Engineer: The target is antibiotic biosynthesis monooxygenase from Gammaproteobacteria, possibly just one domain: MIIVHGIIPIKAAQRDKALDLARVMSEATQTEDGCISYEFYVGLRDPNTLILLQEWENMEALAGHLRTDHMRVFLDELPNVLAGQVMTRRYAVQAEPEPAKETGSPPPIIH

The starting binder is a nanobody: EVQLVESGGGLVQAGGSLRLSCVASGIASFSPAMAWYRQPPGNERDWVATIFIGGAVYADSVKGRFTVSRDNAKNTLYLQMNSLEPEDTATYYCWDTLIEIWGQGTLVTVSS

In silico complex, binder last:
Amino acid sequence: MIIVHGIIPIKAAQRDKALDLARVMSEATQTEDGCISYEFYVGLRDPNTLILLQEWENMEALAGHLRTDHMRVFLDELPNVLAGQVMTRRYAVQAEPEPAKETGSPPPIIH
Amino acid sequence: EVQLVESGGGLVQAGGSLRLSCVASGIASFSPAMAWYRQPPGNERDWVATIFIGGAVYADSVKGRFTVSRDNAKNTLYLQMNSLEPEDTATYYCWDTLIEIWGQGTLVTVSS
């Protein structure tokens, strides 16, 4: 399983457009083969920071996601609403039956 | 074997210009988003710019002075740097988000 975590700063003046782009992107991505979950969240402290959490079955599914038409549309519009750097982290992990924050839980695998 | 190779660095006086290139080999194409980073001497790597399909975004410190562009037919990413300042002295790296590899870097030294 692959986890992708993104931090996406958006322009306050373009917030409605950014949320609409995120909603459309999320709906289209959730129909992809190998997509386990794909959701945008807003920050409590800064509502102009979007958090993107993605879960993919494998790297092939994630690579397929990067080639989709909805990804191209998203990346065409994204620079119009960005306030700065998009930061991402990618993790290869095994699913666990217990909460990940338990003391002694294995750390995320970083590649 | 996939490699990213930066070039075009050198010594330039303040107010001068340089154009950096990043050439990919061993792959058919760059990913949909490419970035430039820089590492000043003795410091951590800092983000400079990211180019997407629809345009680019820049760090505040370089807006209006630097322009990123790409030529997909040549698998080449460019960074045009104008109005260079001594604070721009760094090793410059390109980054491909899909391959997740760094180039070897090209040194830019801006003298006062």

How does it sit?

Analyst: Numbering sequentially along each chain, the binder's P32 in CDR1 and F52, I53, G54 and V57 in CDR2 meet the target's helical R72, L75, D76, L78 and P79 and its loop residue L82. Framework Y37 and W47 contact target Q85. In CDR3, L98 rests on target L66, and E100 forms a salt bridge with target R90. Every structure and outcome here is computed, with no assay behind it.

Engineer: The first step is G54R. The binder's glycine makes a backbone hydrogen bond to the backbone of target L75. Does the replacement leave binding unchanged?

Analyst: No, predicted binding goes down. Arginine only grazes target D76 and P79, the hydrogen bond disappears, and neighbouring I53 loses its packing. The loop probably shifts without gaining anything in return.

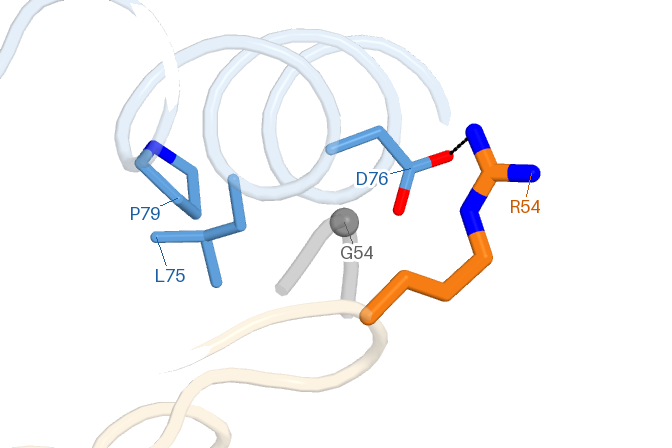
G54R near target L75, D76 and P79, with the old side chain gray, the new one orange and target residues blue. These views use one predicted model apiece and draw its polar contacts as dashes; some don't hold up in repeat predictions, and the text doesn't count them.

Engineer: G54S/G55L changes that glycine and its neighbour, which brushes target P79. What is the net effect?

Analyst: A large predicted loss, with no reliable placement on the target. This CDR2 turn may need glycine's flexibility or small size, though either replacement could be responsible.

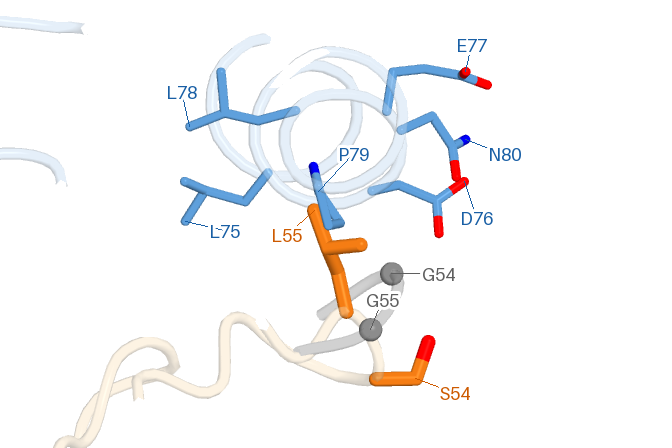
G54S/G55L laid onto the earlier pose, beside target residues L75 to N80.

Engineer: In I53P/L98M, the binder's isoleucine lies against target R72, L75 and D76, and its leucine against L66. Does the pair weaken or strengthen the grip?

Analyst: It strengthens the modelled grip and becomes the current lead. P53 keeps only L75, and the G54 hydrogen bond goes, but M98 reaches both L66 and M71. Proline may stiffen the loop while flexible methionine covers more hydrophobic surface; their shares can't be separated.

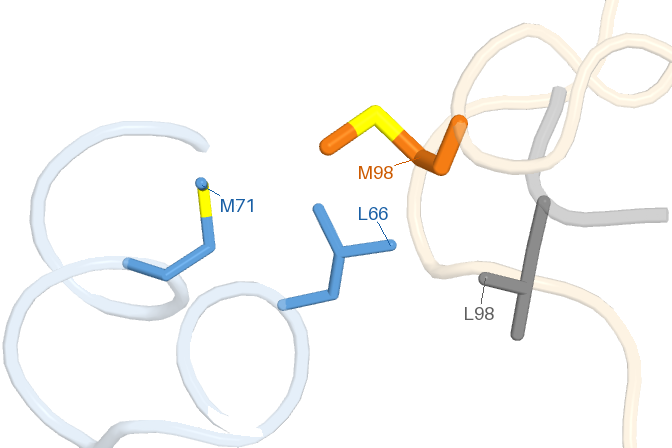
L98M with target L66 and M71.

Engineer: I99R/E100R alters CDR3, where I99 has a backbone hydrogen bond to target R90 and E100 now just skims T88, R89 and R90. Is binding unchanged?

Analyst: No, predicted binding falls steeply, and no dependable pose emerges. Two added arginines might be repelled by the target's own, or losing isoleucine might unsettle the loop.

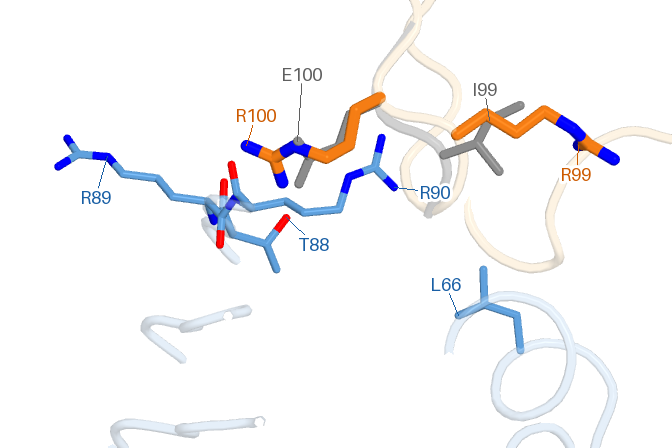
I99R/E100R laid onto the earlier pose, near target L66, T88, R89 and R90.

Engineer: The binder's V57 packs against target P79, L82 and G84 in the current lead. What is the net effect of V57T?

Analyst: A loss in computed binding. Threonine holds P79 and L82 but lets go of G84. It is shaped much like valine, so the likely cost is putting a hydroxyl against a nonpolar patch.

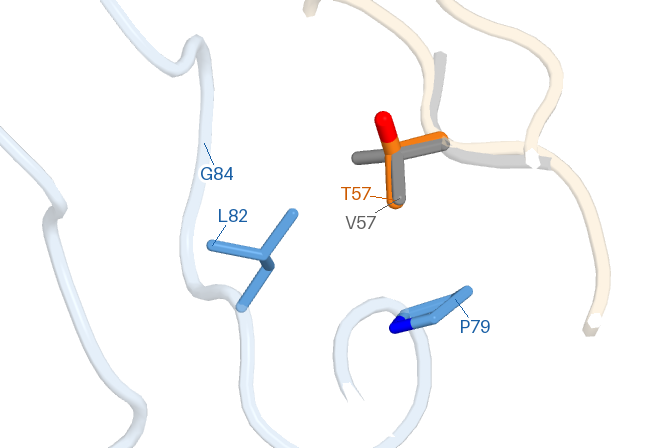
V57T with target P79, L82 and G84.

Engineer: Does P53A, removing the binder's proline from target L75, weaken or strengthen the grip?

Analyst: It is predicted to weaken it. Alanine hardly reaches L75 or D76, and binder V57 comes off P79. The ring seems to supply both packing and a loop shape that positions nearby residues.

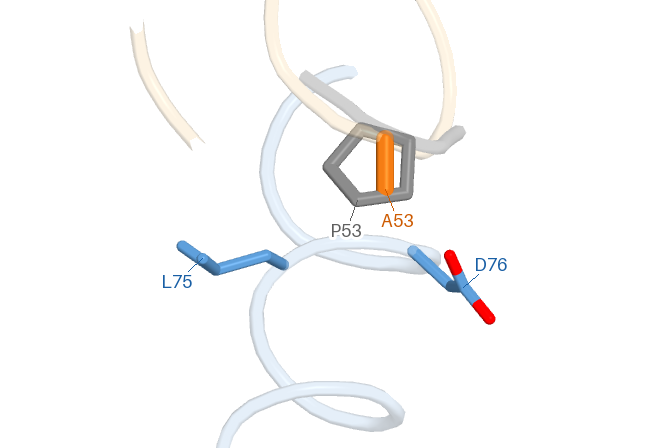
P53A with target L75 and D76.

Engineer: The binder's F52 nestles among target L75, L78, P79 and L82. Does F52Y leave binding as it is?

Analyst: No, predicted binding goes up, and tyrosine joins P53 and M98 in the current lead. It keeps the same partners, while M98 gains target L75. No new hydrogen bond appears for the hydroxyl, so a subtle improvement in fit is only an inference.

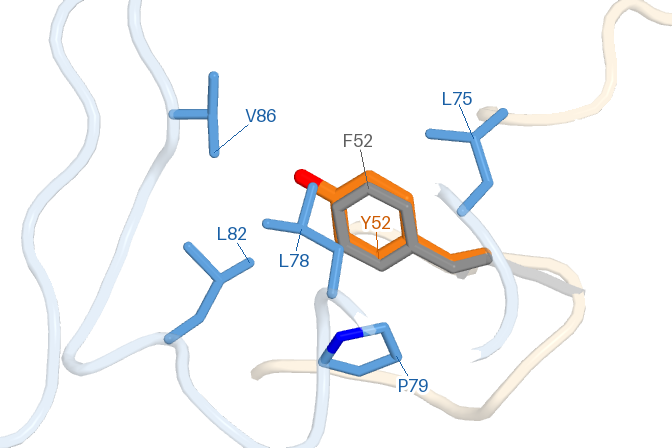
F52Y among target L75, L78, P79, L82 and V86.

Engineer: What is the net effect of P32W/G55L? The binder's proline sits on target L75, and its glycine is at the edge of P79.

Analyst: A large computed loss, with no trustworthy pose. Tryptophan could crowd the helix, but G55L also featured in the earlier double-glycine step, so the blame can't be pinned on position 32.

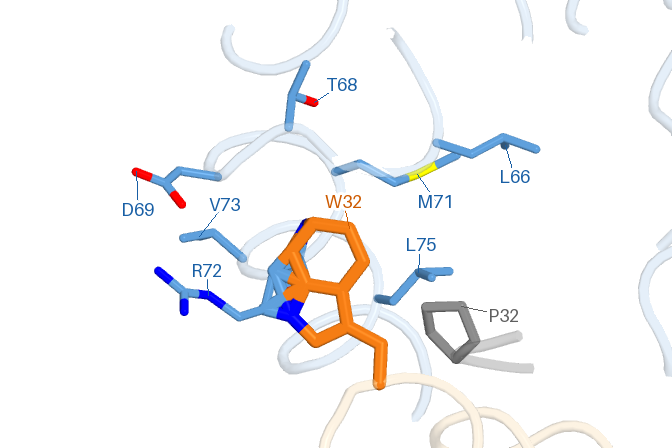
P32W near target L66, M71, R72 and L75.

Engineer: P32E/Y52R changes both binder rings on target L75, including the one that also covers L78, P79 and L82. Weaker or stronger?

Analyst: Far weaker in the prediction, which finds no convincing placement. Both replacements bring charge to a hydrophobic face, where shedding water is probably too costly.

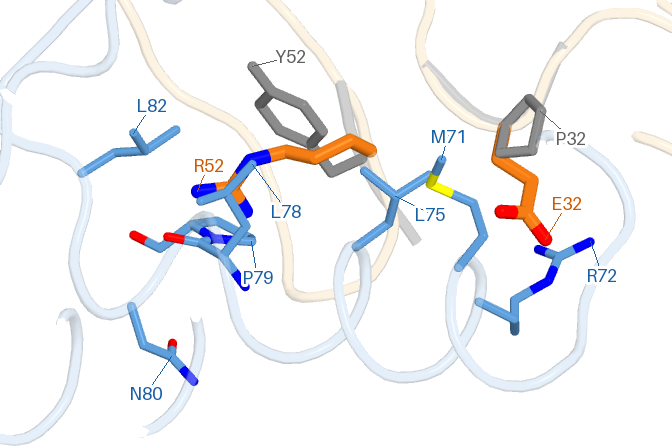
P32E/Y52R laid onto the earlier pose, near target R72, L75, L78, P79 and L82.

Engineer: The binder's G54 now lies only loosely beside target L75, D76 and P79. Does G54K leave binding unchanged?

Analyst: Yes, predicted binding is about the same, and the current lead stays. Lysine packs against D76 and forms a salt bridge with it. That attraction may just offset the cost of desolvating the charges and restraining a long side chain.

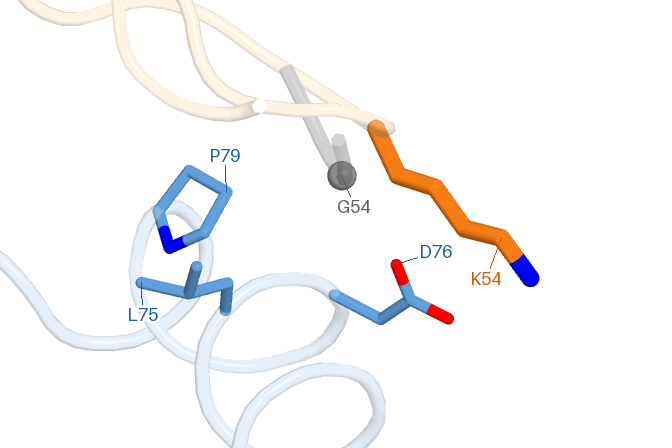
G54K with target L75, D76 and P79.

Engineer: What is the net effect of V57Y, at the binder's contact with target P79, L82 and G84?

Analyst: A large loss in expected binding, and the pose becomes uncertain. The space that accommodates valine is probably too tight for an aromatic ring.

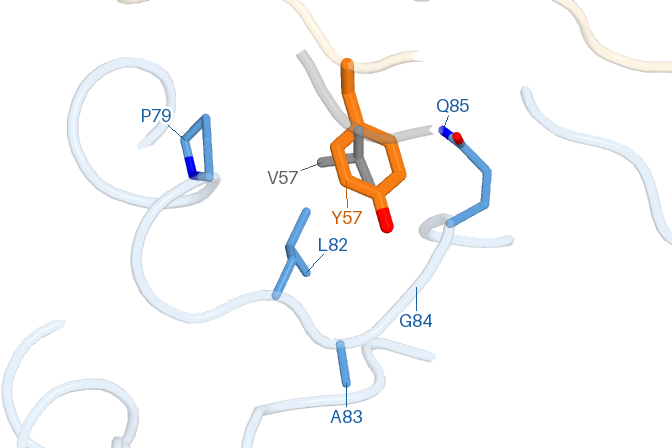
V57Y near target P79, L82, A83, G84 and Q85.

Engineer: G54S/G55Y replaces the binder's glycines bordering target L75, D76 and P79. Does it loosen or tighten the grip?

Analyst: It greatly loosens the modelled grip, leaving no credible pose. That echoes G54S/G55L, but with serine common to both, neither step isolates position 55.

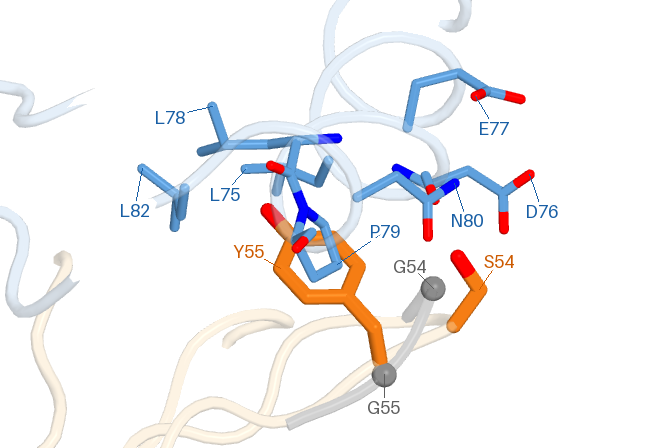
G54S/G55Y laid onto the earlier pose, beside target L75 to N80 and L82.

Engineer: Then take G55S alone, where the binder's glycine scarcely meets target P79. Is binding unchanged?

Analyst: No, predicted binding drops sharply. Serine still just brushes P79, but binder Y52 loses target L78. Since even a small side chain is costly, the turn probably needs a backbone shape that favors glycine. That would fit the leucine and tyrosine variants too.

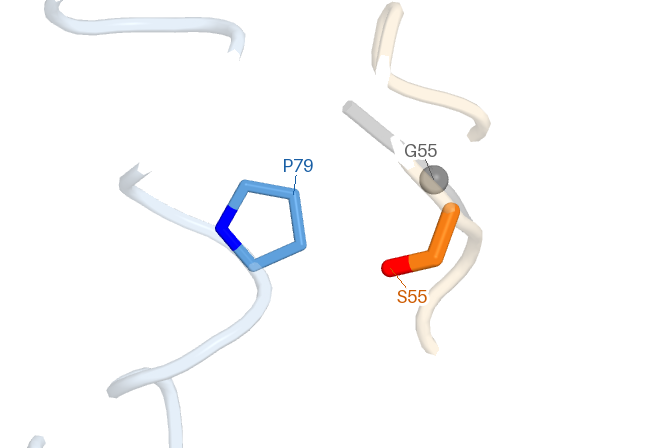
G55S beside target P79.

Engineer: V57A shortens the binder side chain resting on target P79, L82 and G84. What is the net effect?

Analyst: A large predicted loss. Alanine makes only faint contact with L82 and G84, and binder M98 slips off L75. Taken with threonine and tyrosine, this suggests a site selective for both size and hydrophobicity.

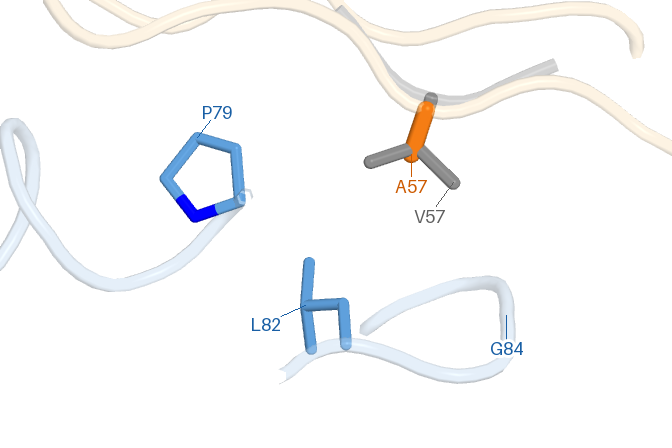
V57A with target P79, L82 and G84.

Engineer: P32I/Y52F replaces the binder's proline on target L75 and restores phenylalanine against L75, L78, P79 and L82. Weaker or stronger?

Analyst: Weaker, as computed. I32 packs on L66 instead of L75, F52 keeps the same partners, and binder E100 gains a hydrogen bond to the R90 backbone. Giving up tyrosine reverses an earlier gain and could explain the loss, so isoleucine's own effect is unclear.

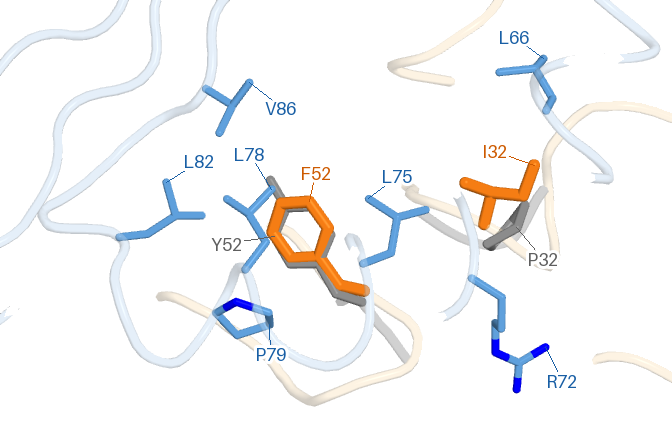
P32I/Y52F with target L66, R72, L75, L78, P79, L82 and V86.

Engineer: Y52G/G54L removes that ring from target L75, L78, P79 and L82, and adds leucine where the binder skims L75, D76 and P79. Does binding stay the same?

Analyst: No, predicted binding goes far down, with no reliable pose. Losing the ring probably empties the middle of the hydrophobic interface, although the leucine may contribute.

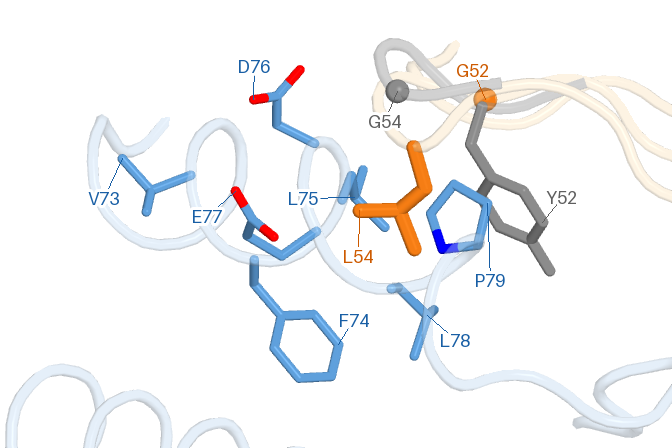
Y52G/G54L laid onto the earlier pose, beside target residues V73 to P79.

Engineer: In G54R/E100R, the binder's glycine lightly touches target L75, D76 and P79, and its glutamate packs on R90. What is the net effect?

Analyst: A gain in predicted binding, making this the current lead. R54 packs on D76 and forms a salt bridge with it. R100 hydrogen-bonds to target T88 through both backbone and side chain, and packs on R90 despite their like charges.

Neither replacement is isolated here. G54R hurt the starting design, where glycine still had its backbone hydrogen bond and I53 had packing to lose, so its effect may depend on the surrounding loop. The earlier I99R/E100R loss may likewise owe more to I99R or to the combination.

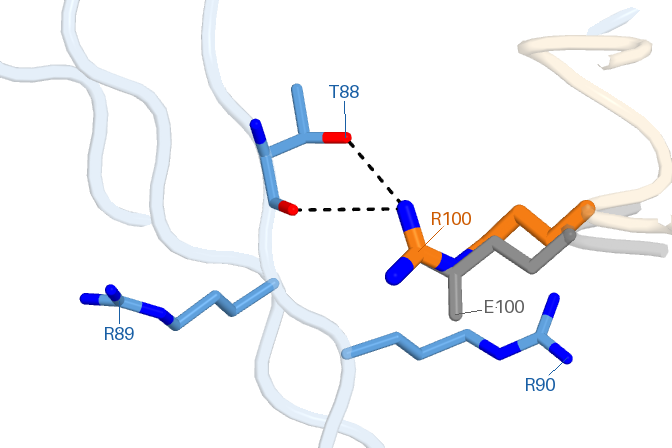
E100R with target T88, R89 and R90.

Engineer: Which design is best overall?

Analyst: That one, carrying F52Y/I53P/G54R/L98M/E100R. It has a confidently modelled interface and is predicted to bind far better than the start: EVQLVESGGGLVQAGGSLRLSCVASGIASFSPAMAWYRQPPGNERDWVATIYPRGAVYADSVKGRFTVSRDNAKNTLYLQMNSLEPEDTATYYCWDTMIRIWGQGTLVTVSS

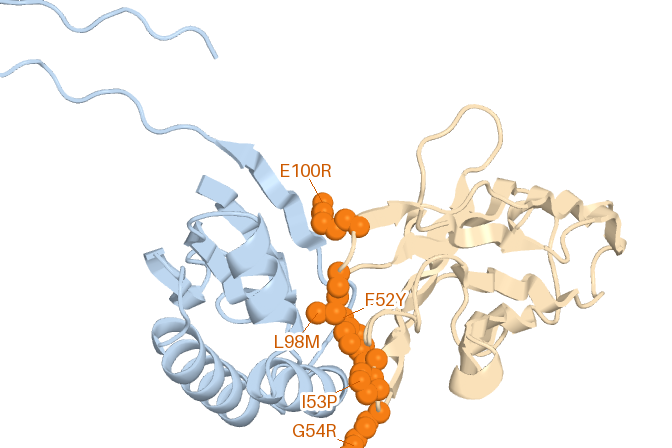
The whole final complex, with the target pale blue, the binder pale orange and side chains that differ from the start as orange spheres.

Engineer: So what does this target want from a binder?

Analyst: The predictions favor close hydrophobic packing around target L75. Binder position 52 wants an aromatic ring across L75, L78, P79 and L82, preferably tyrosine. Position 57 wants a compact nonpolar valine on L82. Proline suits 53 better than alanine, and the best design also has P32 on L75 and M98 spanning L66, M71 and L75. Glycine belongs at 55, apparently for loop shape.

Around that core, they favor arginines at 54 and 100 as a pair, reaching target D76 and T88, though a salt bridge alone need not help. Framework Y37 and W47 stay on target Q85, with no alternatives tested. They argue against a side chain at 55, a smaller, polar or bulky residue at 57, and the combinations that strip the ring from 52, charge the hydrophobic face or put arginines at both 99 and 100.